Researcher: The surface in question is a stretch of helix with a neighbouring loop and strand, on a DUF4440 domain-containing protein from Panagrolaimus. The binder is a nanobody, numbered sequentially rather than by an antibody scheme.

Target: MTFSKEEAEKVKKHFHDETMKYFMAKDVKGLTSLYHPDAVLIHQGKWCAYGTDEISKKNEEIVNMTWDFDIKEVSTEATGDGKFVVHKSEFTGKQDPSKKGWFAQIYMKGEDGKYLIVHDIFSM

Starting nanobody: EVQLLESGGGLVQAGDSLRLSCAASGRGFSMLNMGWFRQAPGKEREFVAAISSSGGSTYYADSVKGRFTISRDNAKNTVYLQMNSLKPEDTAIYYCAAIFSWSTGRVSRPDEYNYWGQGTQVTVSS

Modelled complex:
């Protein structure tokens, strides 16, 4: 059976809702818990954090950033078996449209059936 | 976490107006689309109105178009529902709800909403 687009959108919505909830609460532990222990978080052309310890340190900085953006989904697609879900979005500053960028995330299904972020890259 | 508290409900006569308010506490109100839903006894919760996080887009159920107006004041972390020309059919518990701003295509679906208030009763007598 091929993993549906609707199922892929549910996986993406879960991560976006949880990320925003933790970001709004400045909850670094919550944000970091969304990542696989071997995940990478990449600020394109700037830095790369490998693993939850390094990602947690970056999340301490990220939760204090001002995030006032409109977000436009570009795509959300899954492998046929649903093991990987790939999401791409663009963002634009609500009050300053010259502040723009993009992000892409890969969610991987674990043996327990739960997804974690294994690859998270953004540019701005 | 965001907490939502509705106010302004009451008992009115058909044809009257009421203004409901929903005060949001917590951080991040400006990143939320806000909605109003209602539930009459024995019925499922139904969509009434929604407003985008910027206030630039509004959405209404057909049954309330032209009579109800949703608005928001981001400085006061408050969303409003101005209800004019009320009918007995508008009798319900009215709920304020919030969804993250990037979920714009599904504002009429209650299962998409992340936060809910406790509701305020509106009763319209004939």
């Amino acid at each position: 059976m091929t993993f549906s687009k609707e199922e892929a959108e549910k996986v993406k919505k879960h991560f976006h809702d949880e990320t925003m909830k933790y970001f709004m609460a400045k909850d670094v532990k919550g944000l970091t818990s969304l990542y696989h222990p071997d995940a990478v978080l990449i600020h394109q052309g700037k830095w790369c954090a490998y693993g939850t310890d390094e990602i947690s340190k970056k999340n301490e900085e990220i939760v204090n950033m001002t995030w006032d953006f409109d977000i436009k989904e570009v795509s959300t697609e899954a492998t046929g078996d649903g093991k990987f879900v790939v999401h791409k979005s663009e963002f634009t500053g609500k009050q300053d449209p010259s502040k723009k960028g993009w992000f892409a995330q890969i969610y991987m299904k674990g043996e327990d059936g739960k997804y974690l972020i294994v690859h998270d890259i953004f540019s701005m | 976490e965001v907490q939502l508290l509705e106010s302004g409900g009451g008992l009115v006569q058909a044809g009257d107006s009421l203004r409901l308010s929903c005060a949001a506490s917590g951080r991040g109100f400006s990143m939320l689309n806000m909605g109003w839903f209602r539930q009459a006894p024995g019925k499922e919760r139904e969509f009434v109105a929604a407003i985008s996080s910027s206030g630039g887009s509004t959405y209404y159920a057909d049954s309330v178009k032209g009579r109800f107006t949703i608005s928001r004041d981001n400085a006061k972390n408050t969303v409003y529902l101005q209800m004019n020309s009320l009918k007995p059919e508008d009798t319900a518990i009215y709920y304020c709800a919030a969804i993250f701003s990037w979920s714009t295509g599904r504002v009429s679906r209650p299962d998409e909403y992340n936060y809910w208030g406790q509701g305020t009763q509106v009763t319209v007598s004939s």

Modeller: All the structures and binding outcomes here are computed predictions, not measurements.

Researcher: The first trial is G28L, in the binder's CDR1. How does it fare?

Modeller: It is predicted to be deleterious, so the start remains the running best. Neither design is placed reliably on the target, so contacts offer no explanation.

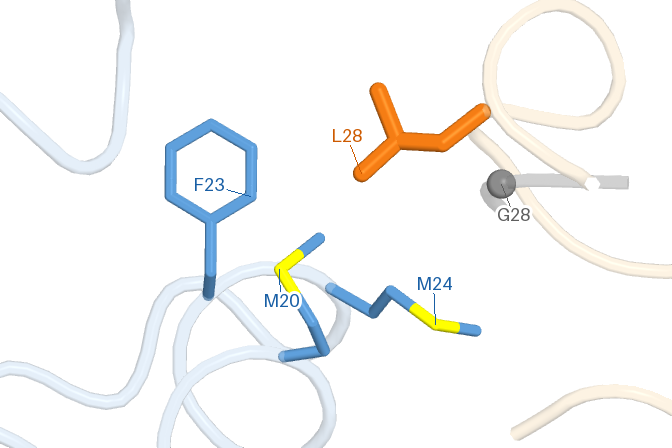
G28L is shown with target Met20, Phe23 and Met24, the old side chain in gray, the new in orange and target residues in blue. Only one of the repeated predictions is pictured each time, with dashes for its possible hydrogen bonds; the discussion ignores those that don't recur across predictions.

Researcher: What about R27L, next door?

Modeller: Computed binding goes down, and Arg27 stays. Leucine removes a positive charge, but the binding geometry is still too uncertain to interpret.

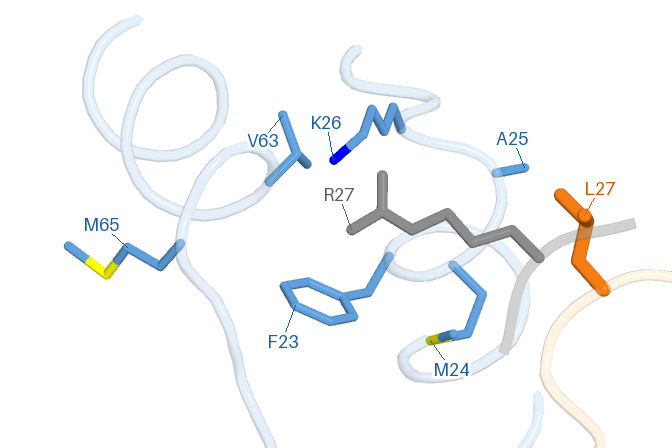
R27L is shown with target Phe23, Met24, Lys26 and Val63.

Researcher: And I99L, in CDR3?

Modeller: It is expected to help, and becomes the running best. The nanobody now settles into a defined position, although Leu99 makes no lasting contact with the target. The altered branching may act through the loop's shape.

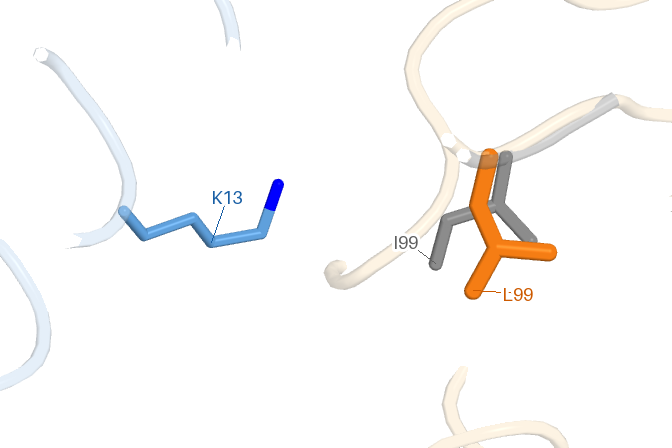
I99L is shown with target Lys13.

Researcher: What happens with M31Y in CDR1, plus P110A and E112Q in CDR3?

Modeller: Computed binding goes up, and all three carry forward. Met31 rested against target Met20, while the tyrosine also reaches Phe23 and Met24, covering more hydrophobic surface. Binder position 110 stays off the interface, and Gln112 keeps the glutamate's packing and backbone hydrogen bond with target Lys13. Binder Thr104 gains a hydrogen bond to target Lys12, while Arg27 lets go of target Phe23 and Met24. No single replacement can take the credit.

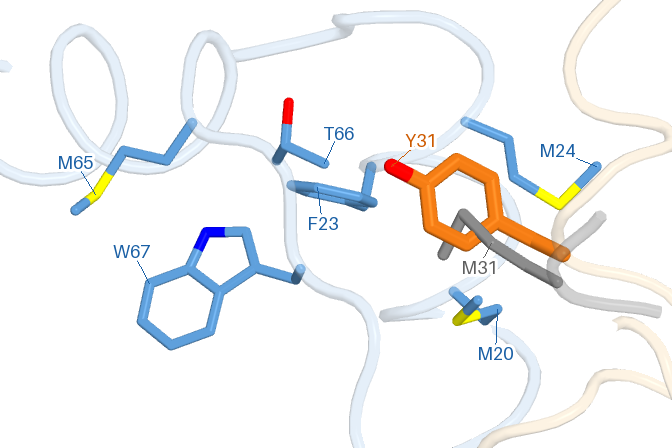
M31Y is shown with target Met20, Phe23 and Met24.

Researcher: How about R27Y with Y31S, both in CDR1?

Modeller: The pair is predicted to be very damaging and is dropped. Arg27 lay against target Lys26 and Tyr31 covered the hydrophobic patch, but the variant has no dependable placement. Serine may be too small and polar there, though either replacement could be responsible.

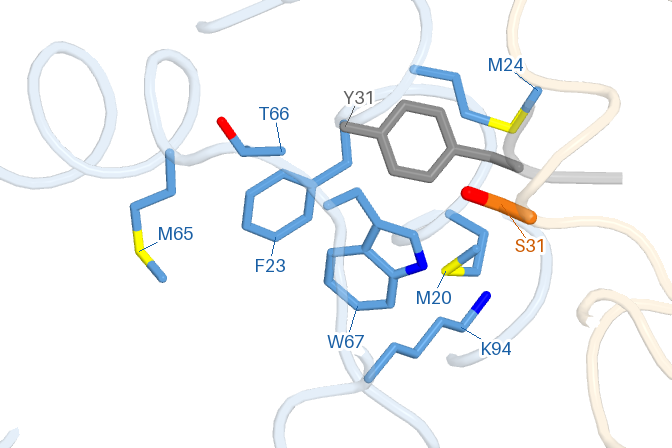
Y31S is shown with target Met20, Phe23 and Met24.

Researcher: And Y31M alone?

Modeller: That is predicted to be neutral, so the running best keeps Tyr31. Methionine covers the same target residues, Met20, Phe23 and Met24, suggesting that either large, mostly nonpolar side chain serves in this arrangement.

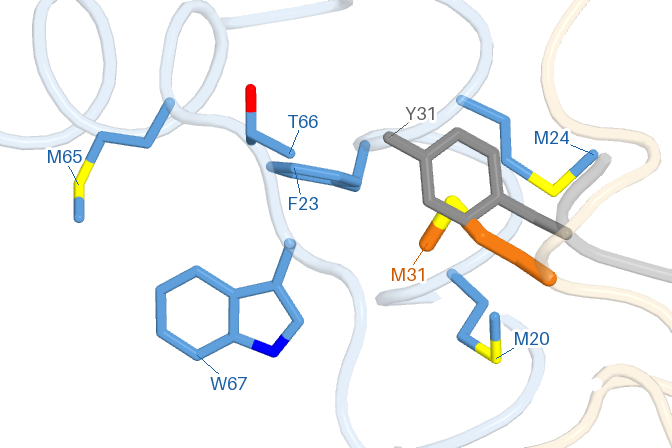
Y31M is shown with target Met20, Phe23 and Met24.

Researcher: What do L99G and N114Y do in CDR3?

Modeller: Together they are predicted to be beneficial, giving a new running best. Glycine gives up a glancing contact with target Lys13. Position 114 trades a hydrogen bond to target Asp17 for packing against Lys21, whose long aliphatic stem can support a ring.

The nanobody also shifts. Its Arg27 regains target Phe23 and Met24, while its Tyr31, Ser53 and Trp102 lose contacts with target Met24, Lys94 and Met20, respectively. The two replacements' effects cannot be separated.

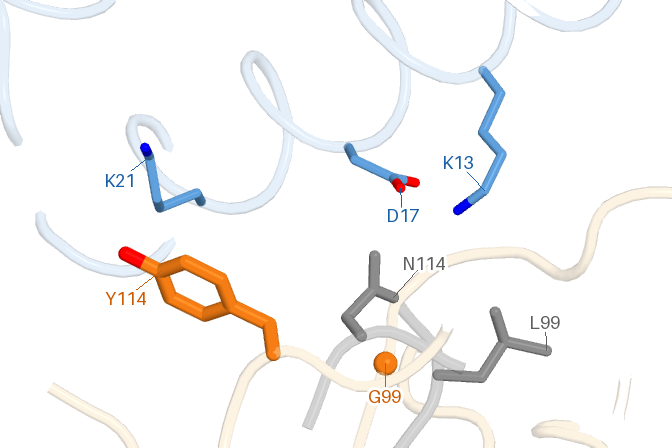
N114Y and L99G are shown with target Lys13, Asp17 and Lys21.

Researcher: What of Y31K and L32W in CDR1, with Y114D and Y115E in CDR3?

Modeller: Computed binding falls sharply, and the set is discarded. No clear arrangement survives. Tyr31 and Leu32 had lain against target Met20 and Met24, and Tyr114 against Lys21, which Tyr115 grazed. Charges or extra bulk may disrupt that packing.

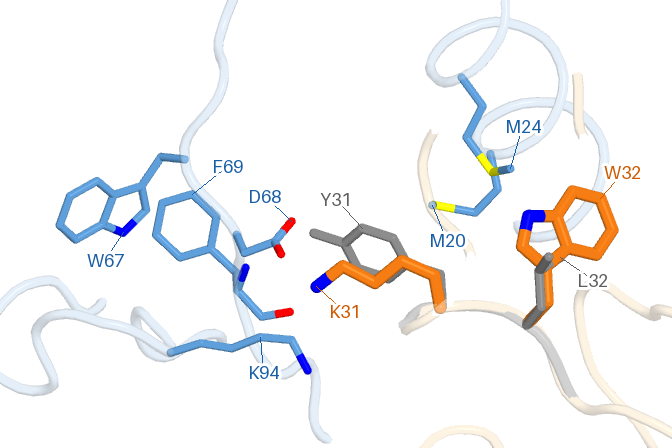
Y31K and L32W, laid onto the earlier design's pose, are shown with target Met20, Met24, Asp68 and Phe69.

Researcher: How does R27I fare in CDR1?

Modeller: It is expected to hurt badly, so Arg27 stays. The arginine hydrogen-bonds to the target backbone at Phe23, Met24 and Val63, and lies along Phe23, Met24 and Lys26. Isoleucine only brushes Met24, and its side chain cannot donate hydrogen bonds. Those interactions apparently outweigh arginine's closeness to the like-charged Lys26.

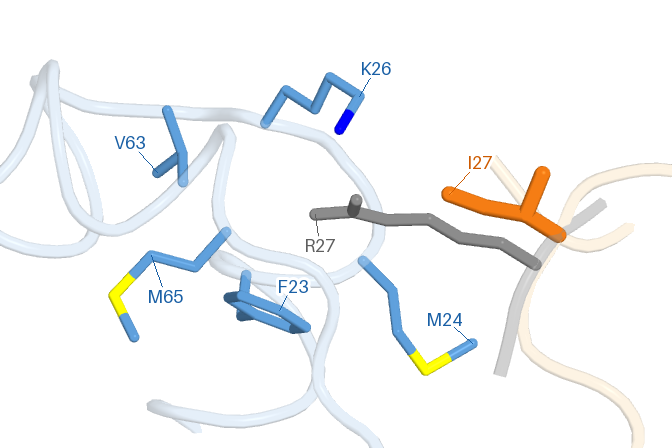
R27I is shown with target Phe23, Met24, Lys26 and Val63.

Researcher: And R27L on this running best?

Modeller: It is predicted to be deleterious and is not kept. Leucine likewise loses the backbone bonds and just skims target Met24, while binder Leu32 loses its packing there. Hydrophobicity alone seems a poor substitute for arginine's reach and polar tip.

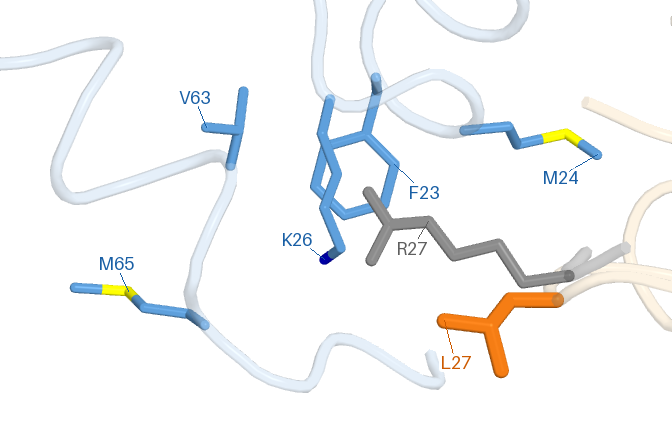
R27L is shown with target Phe23, Met24, Lys26 and Val63.

Researcher: What about S30N in CDR1, with S103T, Y114H and Y115D in CDR3?

Modeller: Computed binding goes down, leaving the running best unchanged. Asn30 remains marginal near target Lys94, and Thr103 packs against target Glu9 and Lys13. His114 swaps target Lys21 for a hydrogen bond to Asp17, and Asp115 makes no stable contact. Some packing appears elsewhere, but binder Arg27 loses its bond to target Val63 and its packing against Phe23 and Lys26, which may outweigh the gains.

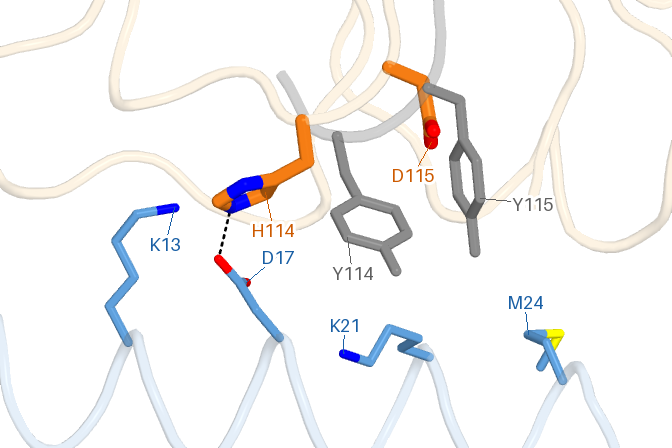
Y114H and Y115D are shown with target Asp17 and Lys21.

Researcher: And S103Y with Y114D, in CDR3?

Modeller: They are predicted to be strongly deleterious and are dropped. The nanobody's position becomes uncertain. Tyrosine might crowd target Lys13, which serine only grazed, or aspartate might forfeit the ring's packing against target Lys21. An opposite charge near a lysine guarantees nothing.

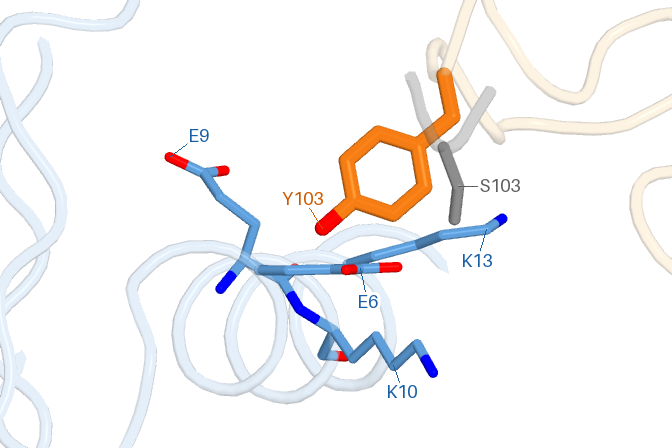
S103Y, laid onto the earlier design's pose, is shown with target Glu9, Lys10 and Lys13.

Researcher: How do R27F, G28S and L32R fare together in CDR1?

Modeller: Computed binding drops steeply, and none is kept. All three original residues touched target Met24, Gly28 only lightly, and the variant has no trustworthy placement. Losing Arg27's hydrogen bonds and putting a charge against methionine are both plausible causes.

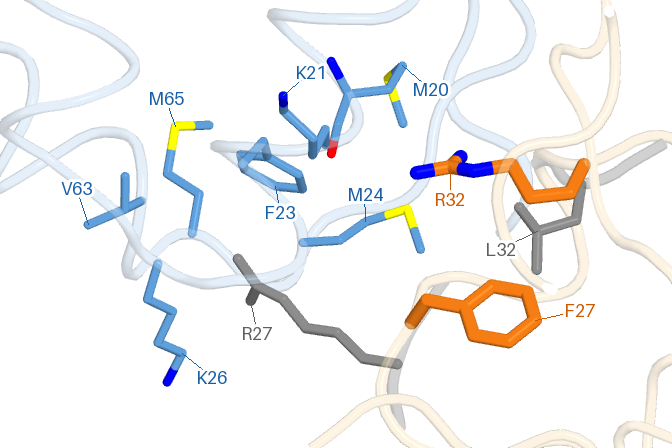
R27F and L32R, laid onto the earlier design's pose, are shown with target Phe23, Met24 and Lys26.

Researcher: What about R27K, G28L and L32F in CDR1, plus Y115R in CDR3?

Modeller: This set is expected to hurt severely and is rejected. Again there is no reliable geometry. Lysine keeps the charge at 27 without arginine's broad hydrogen-bonding group, but added bulk near target Met24 or a positive charge near target Lys21 could equally matter.

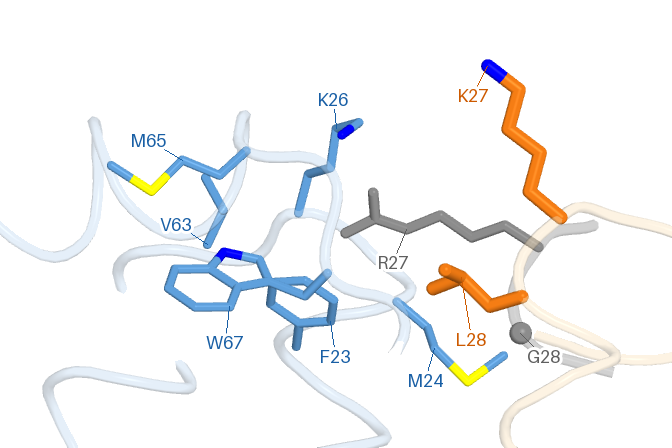
R27K and G28L are shown with target Phe23, Met24, Lys26 and Val63.

Researcher: What does Y31M do on the current running best?

Modeller: It is predicted to be highly advantageous and carries forward. Tyr31 lay against target Met20 and Asp68 and hydrogen-bonded to the Phe69 backbone. Methionine gives up that bond but nestles among Met20, Trp67, Asp68, Phe69 and Ile71. Binder Arg27 also moves a bond from the target backbone at Met24 to Met65.

The same replacement was predicted to be neutral before the nanobody shifted, so the shift probably brought this largely hydrophobic pocket within a flexible side chain's reach.

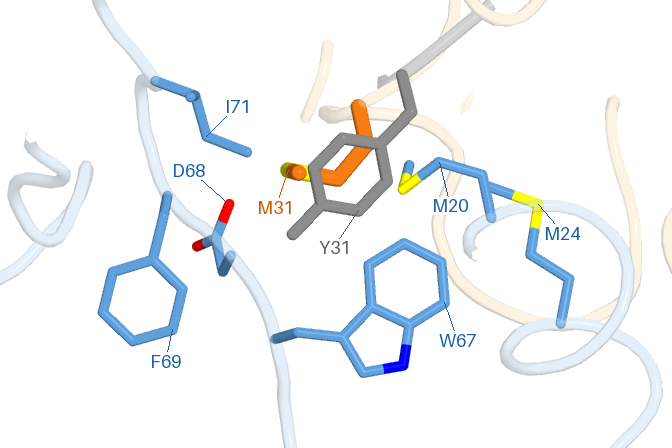
Y31M is shown with target Met20, Trp67, Asp68, Phe69 and Ile71.

Researcher: And G105S, in CDR3?

Modeller: It is predicted to be very damaging, so Gly105 stays. Neither residue holds a target contact, but glycine may permit a loop shape that serine resists. Binder Arg27, Ser30 and Met31 lose contacts with target Met65, Lys94 and Asp68, respectively, although Tyr114 gains contact with target Asp17.

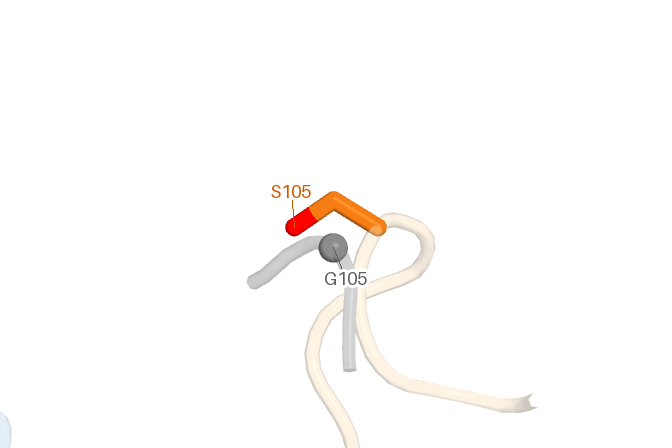
G105S is shown with no target residue close enough to draw.

Researcher: What about M34F in CDR1, S52D in CDR2, and R106G and S108G in CDR3?

Modeller: Computed binding goes up, and all four join the running best. None of these positions consistently touches the target before or after, and binder Phe100 loses its packing against target Met24. The contacts do not explain the gain.

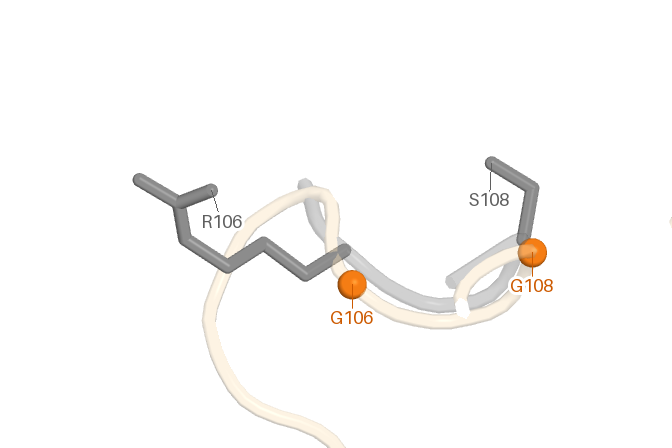
R106G and S108G are shown with no target residue close enough to draw.

Researcher: How does S101K fare in CDR3?

Modeller: It is expected to hurt greatly and is not kept. Serine's hydroxyl hydrogen-bonds to target Lys13 and Asp17, whereas lysine retains only the backbone bond to Lys13. Binder Ser53 and Phe100 lose backbone bonds to target Lys94 and His16, though Phe100 regains Met24. A long, positive side chain probably fits poorly beside Lys13.

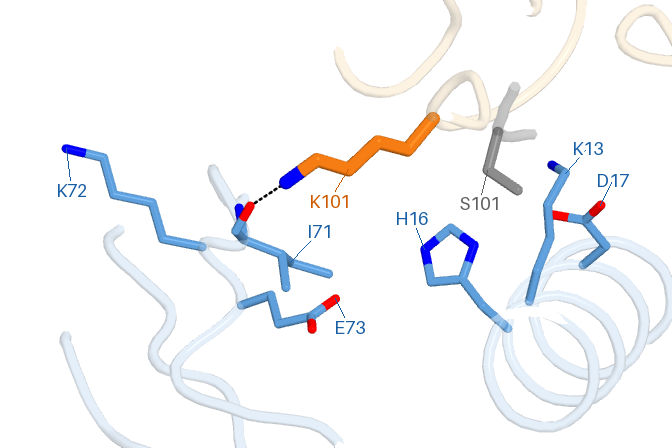
S101K is shown with target Lys13, His16 and Asp17.

Researcher: Which design is best overall?

Modeller: The one formed by adding M34F, S52D, R106G and S108G. Its predicted binding is far better than the start's, and its interface is confidently modelled. It also carries I99G, P110A, E112Q and N114Y relative to the start, with position 31 back at methionine.

Final nanobody: EVQLLESGGGLVQAGDSLRLSCAASGRGFSMLNFGWFRQAPGKEREFVAAIDSSGGSTYYADSVKGRFTISRDNAKNTVYLQMNSLKPEDTAIYYCAAGFSWSTGGVGRADQYYYWGQGTQVTVSS

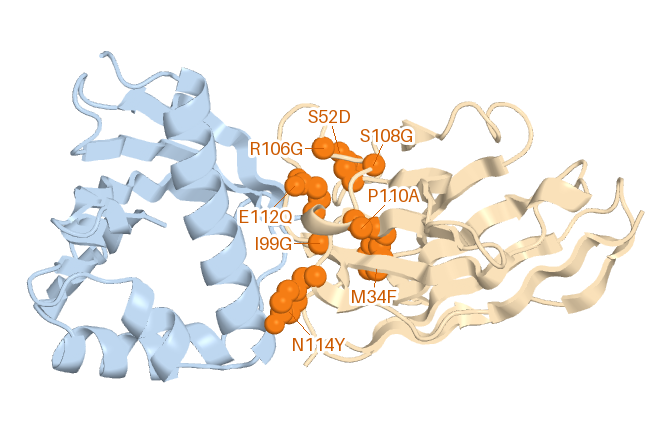
The final complex is shown with the target in pale blue, the binder in pale orange and side chains that differ from the start as orange spheres.

Researcher: What does this target want from a binder?

Modeller: In CDR1, the predictions favor arginine at 27 to hydrogen-bond with the target backbone at Phe23, Val63 and Met65, and flexible, hydrophobic methionine at 31 among target Met20, Trp67, Phe69 and Ile71. Binder Leu32 covers target Met24, while Ser30 and CDR2's Ser53 hold target Lys94.

In CDR3, they favor small, polar Ser101 against target Lys13 and Asp17, and glycine at 105. The binder's Phe100 and Tyr114 rings lie along the target helix around Lys21, though neither is tested alone.

They disfavor aliphatic substitutes at 27, lysine at 101, serine at 105, and combinations that put charges on the packing positions 31, 32 and 114.